# Side-chain substitutions in a minibinder against a ZW10 domain protein

The target was the ZW10 C-terminal helical domain-containing protein from Schizophora.

Target sequence: MVGGILADISDPHSIGSRPFKLTRQCLRQLDVLKNVWRNVLPDSTYKQTFCDLLNDFCLDIMKRVLLLEDISTTVANELSELIEVILNVSPTLFKEKHEVLCVPCWMKLRQLKMILNASLQEITEQWCDGAGILTAHYKVDEIRHLIRALFQNTDRRASALAKIS

Starting minibinder, the first reference: SKAAILAFVEREVKERVPGEEEFERIMSVIRRQHRAFFRRARQAAAAVQGIEETPAQLAEEDRD

Co-folded model of the target and the binder:
Amino acid sequence: MVGGILADISDPHSIGSRPFKLTRQCLRQLDVLKNVWRNVLPDSTYKQTFCDLLNDFCLDIMKRVLLLEDISTTVANELSELIEVILNVSPTLFKEKHEVLCVPCWMKLRQLKMILNASLQEITEQWCDGAGILTAHYKVDEIRHLIRALFQNTDRRASALAKIS
Amino acid sequence: SKAAILAFVEREVKERVPGEEEFERIMSVIRRQHRAFFRRARQAAAAVQGIEETPAQLAEEDRD
């Protein structure tokens, strides 16, 4: 067999270590910035600036995840772990850890981590016919895309998609 | 946006560091750090999709 033309080389099996290395490097760079910027900025300006930097970083990561057409269980778990790194380190960039909540996309990022490990039933329950907690941060099209990317095209998936409106 | 963040920081630094020489020294560091961060953030996001930048792009970013 030709050594897995698509299955072995394409994305279904693993994202590898590179996304983790680069993400940790970005978070490390933010830590370096704080040592300089905190000395020259008022506390409120520092907080707002780092909220904006983190928001832009987190949005870029989430946009790339949302562009993936097919996310295997292995890749979904790895992406969930990548997001966990961001969720654990980012609060340490602020004077008080709870200040990370100023990042506008923070809750959307947390929900993405949960969705990546969720069942179809868990997603539809949290959408709750347009009244659930997922609706605060996700559009219909985003949830439908994630369901298509994460789950195979079965009757069960079709039923779940029908509930997302 | 990237430019809006830097402009905001520049204004706040100018208000706290009135000496022009010290202001330019501090802003030189901040501009480099800001540029390097967004370059690395782009690399991290691309890596999520398995996209790698060319060697020339990596060499340019490593020049700090």

All structures and outcomes here came from computation, not from laboratory measurement.

## Design 1: I26V

I26, in the binder's second helix, rested against target V40. As a variant of the reference, I26V was predicted to be a weaker binder. Valine only grazed target V40. It is one carbon shorter than isoleucine, so the likely cost was a looser hydrophobic contact. I26 was kept.

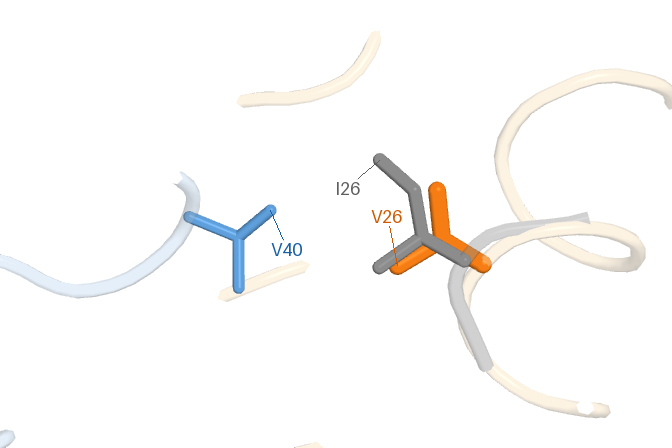
Close-up of I26V, with the old side chain in gray, the new one in orange and target V40 in blue. Here and below, any dashes link polar atoms that lie close in one sampled model; a bond that most other predictions lack is treated as absent in the text.

## Design 2: I5R

I5, in the binder's first helix, lay against target D52 and L53. In the I5R variant, predicted recognition of the target was intact. Arginine touched target T49 and formed a salt bridge with target D52, while other contacts dropped out, including the hydrogen bond from binder E12 to target T45. The new charge pair may have offset these losses. The reference did not change.

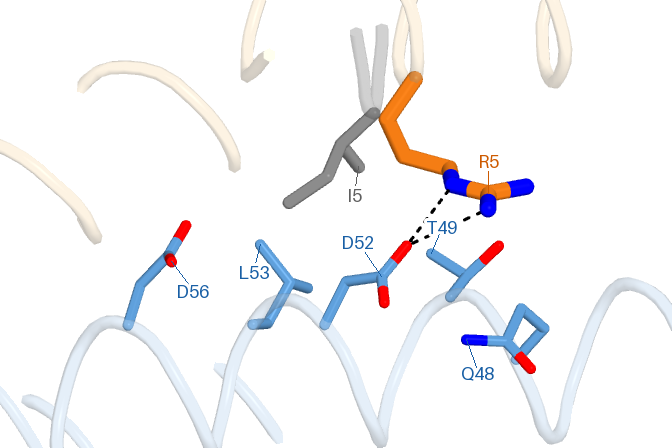
I5R beside target Q48, T49, D52, L53 and D56.

## Design 3: I30L

I30, in the binder's second helix, sat against target W37. The binder with I30L was a far weaker predicted hit than the reference. Leucine still reached the tryptophan, but its neighbours suffered: binder Q33 lost its hydrogen bond to target W37 and its contact with target V36, and binder H34 parted from target W37.

Leucine matches isoleucine in size but branches one carbon farther from the backbone, which probably disturbed the close fit around the ring. I30 was retained.

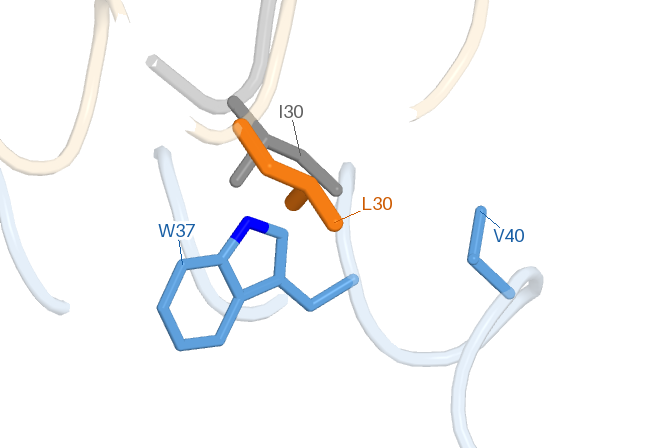
I30L with target W37 and V40.

## Design 4: A41R

The methyl group of A41, farther along the binder's second helix, touched target F57. Relative to the reference, A41R was modelled as a weaker binder. Arginine kept that contact, reached target D56 and formed a salt bridge with target D60. Contacts also shifted at a distance, with binder F8, V9 and I26 losing target Q48, L41 and V40, respectively. Making room for the long side chain may have tilted the binder, outweighing the local gains. Alanine stayed.

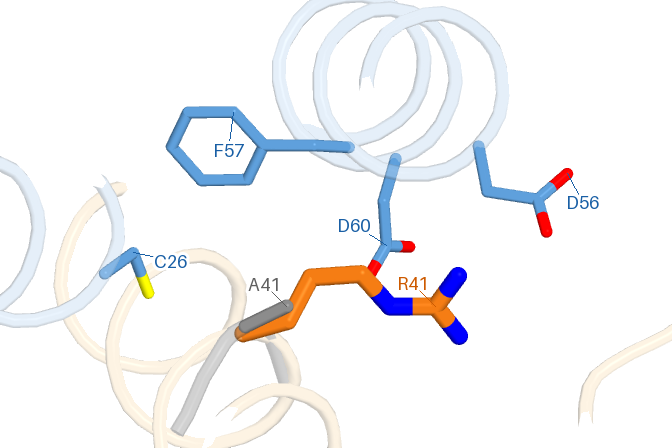
A41R among target C26, D56, F57 and D60.

## Design 5: R40L

R40, in the binder's second helix, leaned on target Q29. In the R40L variant, predicted recognition of the target was better. Leucine lay against both Q25 and Q29 of the target, a helical turn apart, and binder Q49 gained a contact with target L67. Arginine had made no salt bridge here, so a compact nonpolar side chain probably suited the carbon stems of the glutamines better. R40L became the reference.

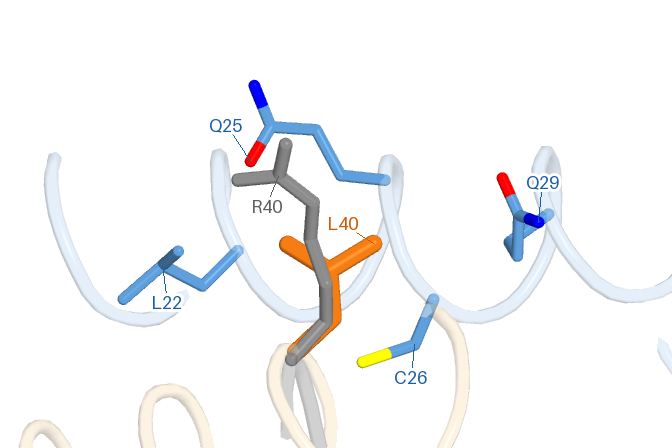
R40L facing target L22, Q25, C26 and Q29.

## Design 6: V17Y

V17, in the loop after the binder's first helix, had no lasting contact with the target. The binder with V17Y was a stronger predicted hit than the reference. Tyrosine reached target V40, while neighbouring binder R16 gained a contact with the same valine and a hydrogen bond to the backbone of target L41. The larger side chain seemed to span a gap and help settle the loop. V17Y/R40L became the reference.

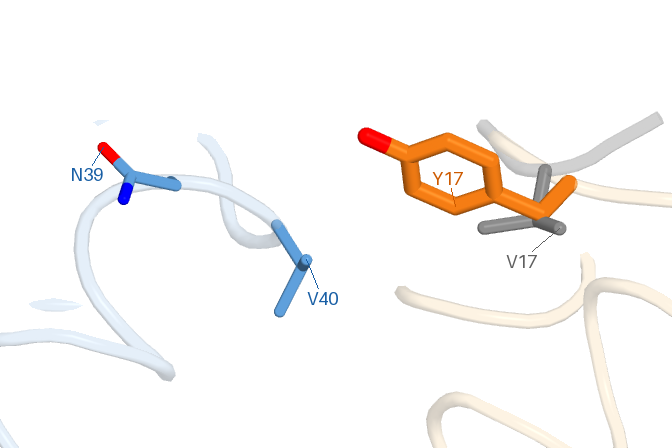
V17Y next to target N39 and V40.

## Design 7: E61I

E61, in the binder's third helix, did not consistently touch the target. As a variant of the reference, E61I was predicted to be an equally effective binder. Isoleucine found no partner either, but contacts moved elsewhere. Binder R42 formed salt bridges with target D56 and D60, and binder L40 reached target C26. Meanwhile, binder F37 lost target Q29 and F57, and binder A45 lost target R64. The exchange apparently balanced out, and E61I was not kept.

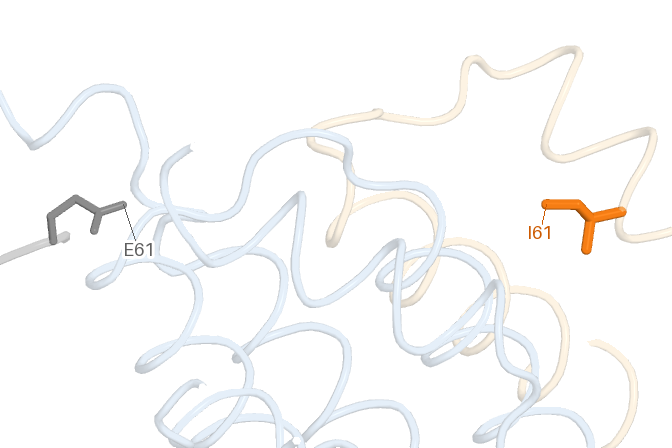
E61I, with the old binder laid onto the new pose and no target residue near enough to draw.

## Design 8: E61G

Glycine next replaced the same unengaged binder glutamate, removing the side chain altogether. In the E61G variant, modelled recognition of the target was preserved. Glycine made no stable contact, and the interface was unchanged. Since glycine tends to destabilize helices, this suggested that the interface depended little on rigidity near the binder's C terminus. The reference stood.

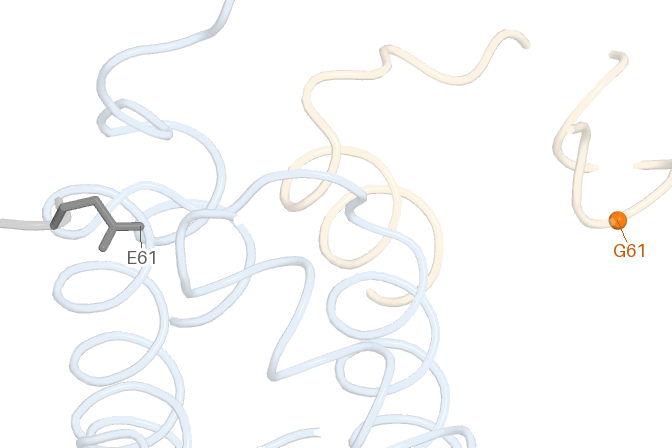
E61G, with the old binder overlaid on the new pose and no target residue within drawing range.

## Design 9: F8H

F8, in the binder's first helix, covered target T45 and Q48. The binder with F8H was predicted to be a hit comparable to the reference. Histidine touched only target T45, and binder E12 lost its hydrogen bond to that residue. Other contacts appeared, including binder E12 with target P42 and binder V48 with target V65, and these may have compensated for the smaller, more polar ring. F8 was retained.

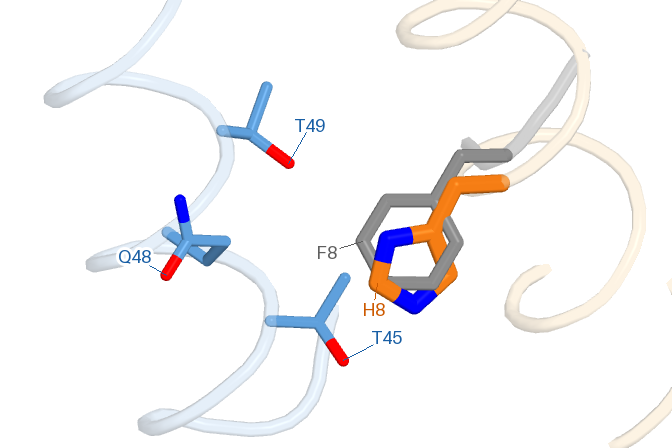
F8H alongside target T45, Q48 and T49.

## Design 10: Y17F

Y17F removed the hydroxyl from the binder's loop tyrosine, which rested on target V40. This variant was expected to bind about as well as the reference. Phenylalanine preserved the contact. Together with V17Y, this pointed to the bulky ring as the useful feature and to the hydroxyl as dispensable. Tyrosine was carried forward.

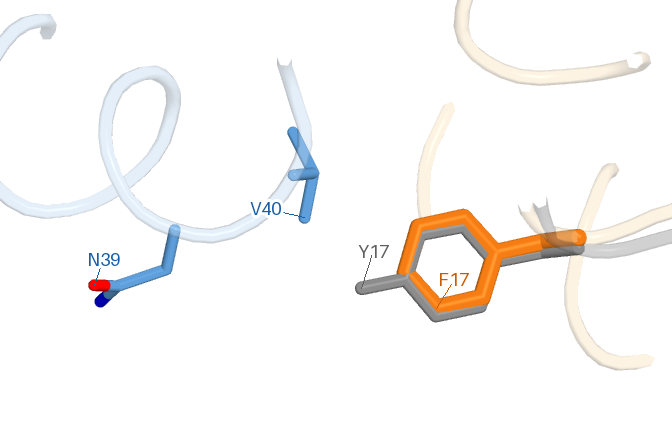
Y17F with target N39 and V40.

## Design 11: L58S

L58, in the binder's third helix, had no regular partner on the target. In the L58S variant, computed recognition was intact. Serine also stayed out of the interface, which probably explained why trading a large hydrophobic side chain for a small polar one mattered so little. The reference kept L58.

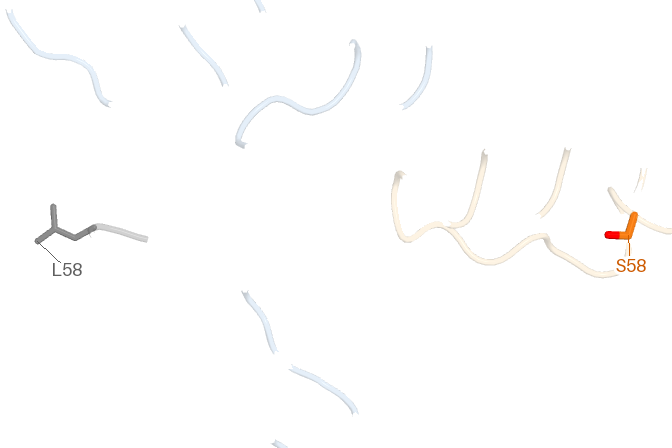
L58S, with the old binder superimposed on the new pose and no target residue close enough to show.

## Design 12: R63A

R63, the binder's penultimate residue, made no persistent target contact. The binder with R63A was a comparable hit to the reference in the prediction. Alanine made none either, so neither the length nor the positive charge of arginine appeared necessary. The substitution was not carried forward.

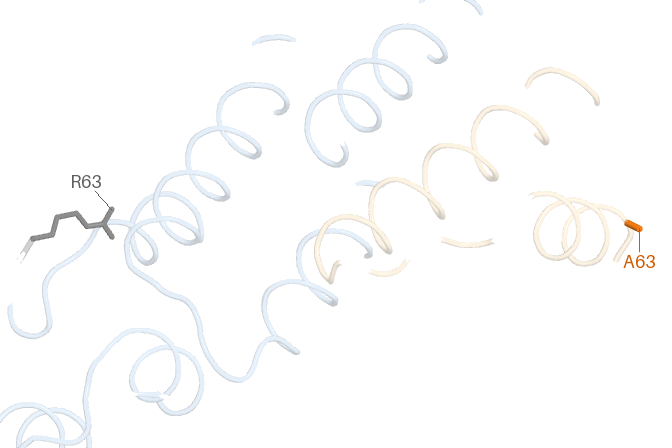
R63A, with the old binder placed on the new pose and the target too distant to draw.

## Design 13: E61D

E61D shortened the binder's noncontacting glutamate while keeping its charge. As a variant of the reference, it was modelled as an equally effective binder. Aspartate did not engage the target consistently. With isoleucine, glycine and aspartate all tolerated, position 61 seemed indifferent to both size and charge. Glutamate remained.

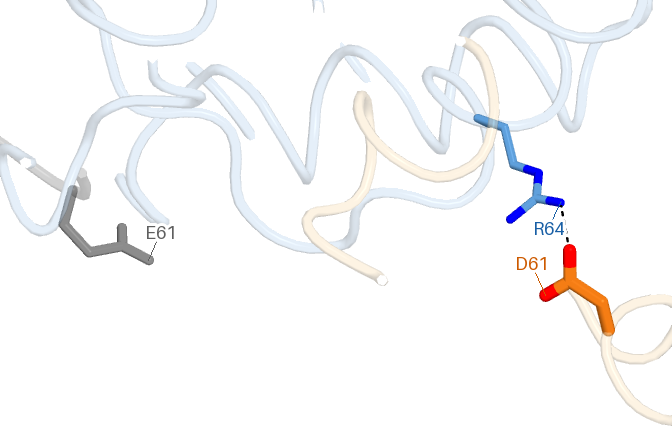
E61D and target R64, with the old binder laid onto the new pose.

## Design 14: A56E

A56, earlier in the binder's third helix, also lacked a stable target contact. In the A56E variant, predicted recognition was essentially unchanged. Glutamate found no lasting partner on the target, so its added charge presumably had little to act on. The reference kept alanine.

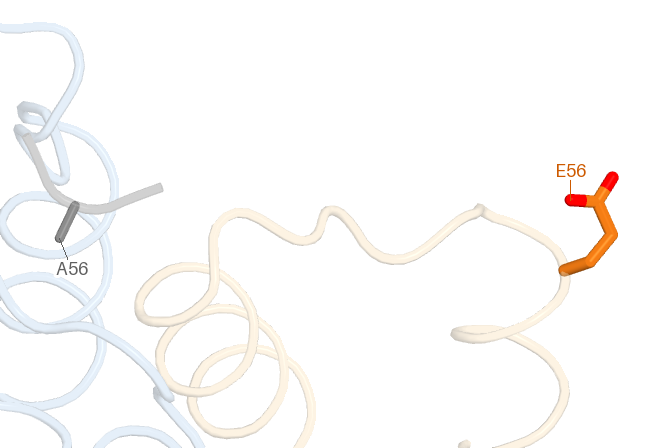
A56E, with the old binder overlaid on the new pose and no target residue near enough to appear.

## Design 15: E53L

E53, in the loop between the binder's second and third helices, had no sustained contact with the target. The binder with E53L was a stronger predicted hit than the reference. Leucine made no steady contact itself. Binder R42 gained salt bridges with target D56 and D60, and binder L40 reached target C26, while binder F37 lost target Q29 and F57 and binder A45 lost target R64.

The same rearrangement had accompanied E61I without benefit, so the contacts alone did not explain the improvement. V17Y/R40L/E53L became the reference.

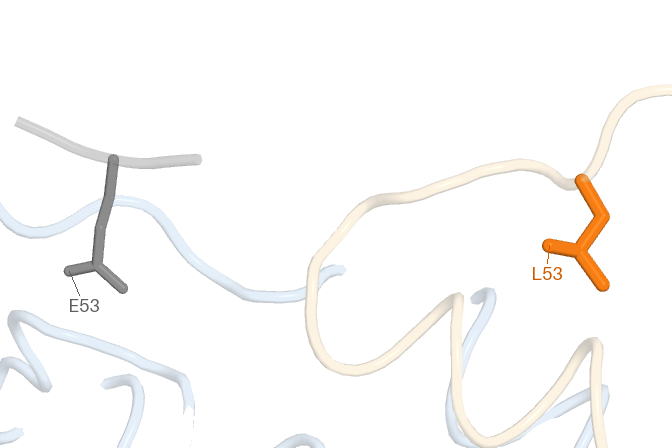
E53L, with the old binder superimposed on the new pose and no target residue within drawing range.

## Design 16: A45D

A45, in the binder's second helix, nestled against target D60 and I61. Compared with the reference, A45D was predicted to be a weaker binder. Aspartate gave up those contacts for a salt bridge with target R64. Among other shifts, binder F38 and R42 both lost their interactions with target D56. Putting a larger, negative side chain beside acidic D60 and nonpolar I61 of the target probably cost more than the salt bridge returned. A45 was kept.

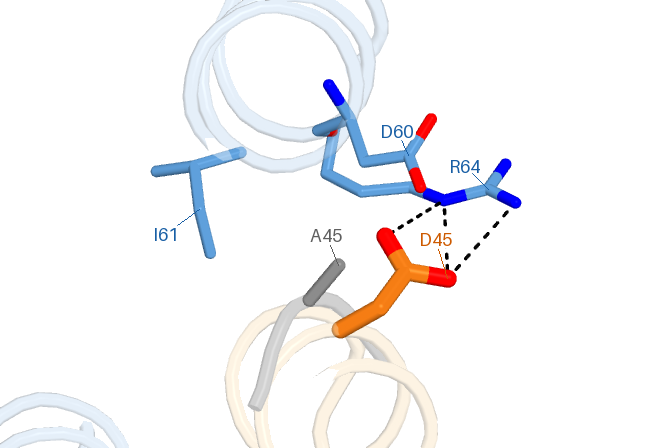
A45D near target D60, I61 and R64.

## Design 17: L40V

Binder L40 now touched target Q25, C26 and Q29. In the L40V variant, modelled recognition of the target was intact. Valine held on to target Q25 and C26 but no longer reached Q29. This suggested that the earlier gain over arginine came from compact, nonpolar character more than from leucine's exact shape. Leucine stayed in the reference.

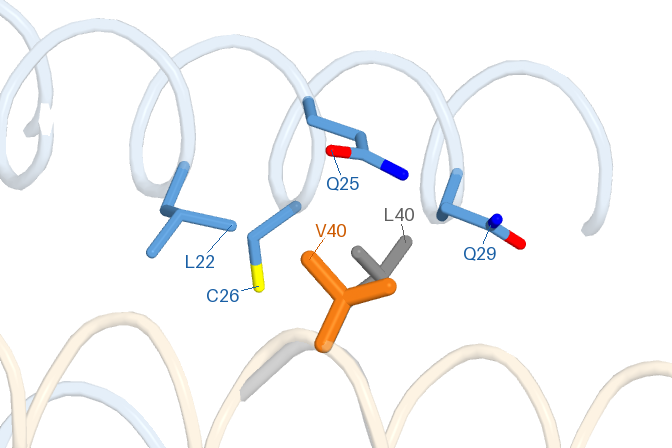
L40V opposite target L22, Q25, C26 and Q29.

## Design 18: F37M

F37, midway along the binder's second helix, occupied a hydrophobic patch formed by target C26, L30, L33 and L53. The binder with F37M was a weaker predicted hit than the reference. Methionine touched the same residues and added target Q29, but binder F38 lost target L53 and D56, and binder R42 lost its salt bridge to target D56. The rigid ring probably seated this stretch of helix better than a flexible chain could. F37 was retained.

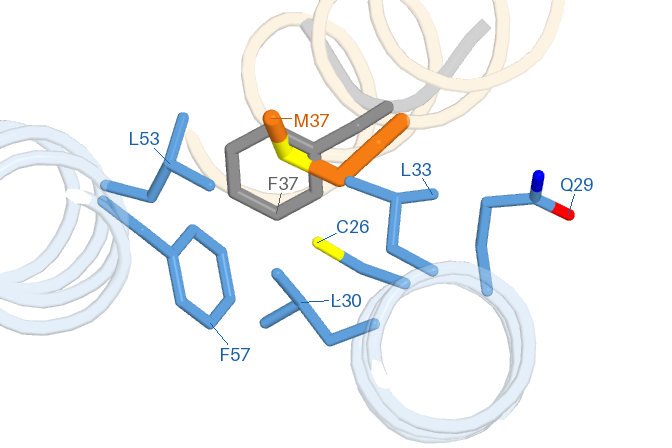
F37M surrounded by target C26, Q29, L30, L33, L53 and F57.

## The final design: V17Y/R40L/E53L

The best design overall carried V17Y/R40L/E53L. It was predicted to bind far better than the starting minibinder, and its interface was modelled with confidence.

Final sequence: SKAAILAFVEREVKERYPGEEEFERIMSVIRRQHRAFFRLARQAAAAVQGIELTPAQLAEEDRD

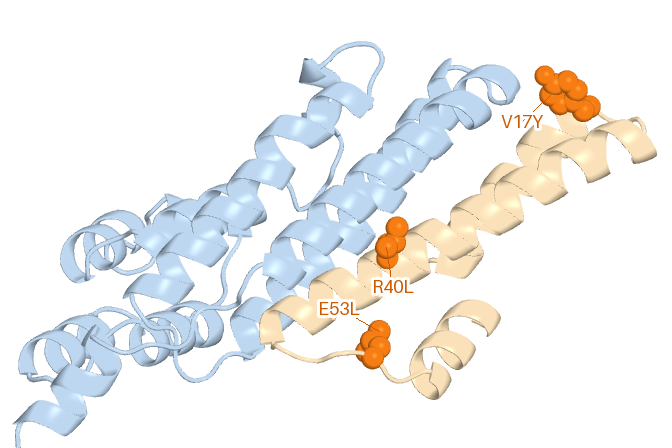
The whole final complex, with the target in pale blue, the binder in pale orange and the side chains that differ from the start as orange spheres.

## What this target wants from a binder

The predictions favored a closely fitted second helix. On the binder, that meant isoleucine at 30 beside Q33 and H34, all meeting target W37, and phenylalanine at 37 in the hydrophobic patch. Alanine was preferred to the larger, charged residues tried at binder positions 41 and 45, while position 40 suited either leucine or valine. Target V40 was best served by side chains long enough to reach it: isoleucine at binder position 26 and an aromatic ring at 17. Leucine at binder position 53 was also favored, for reasons that remained unclear.

Binder positions 5 and 8 touched the target but tolerated the substitutions tried, and changes to the third helix made little difference. The predictions argued against shortening binder I26, altering the shape of binder I30 or F37, and forcing a salt bridge into a site filled by alanine. Those last substitutions gained a charge pair while contacts were lost elsewhere, so a new interaction is best judged together with its effects on the whole interface.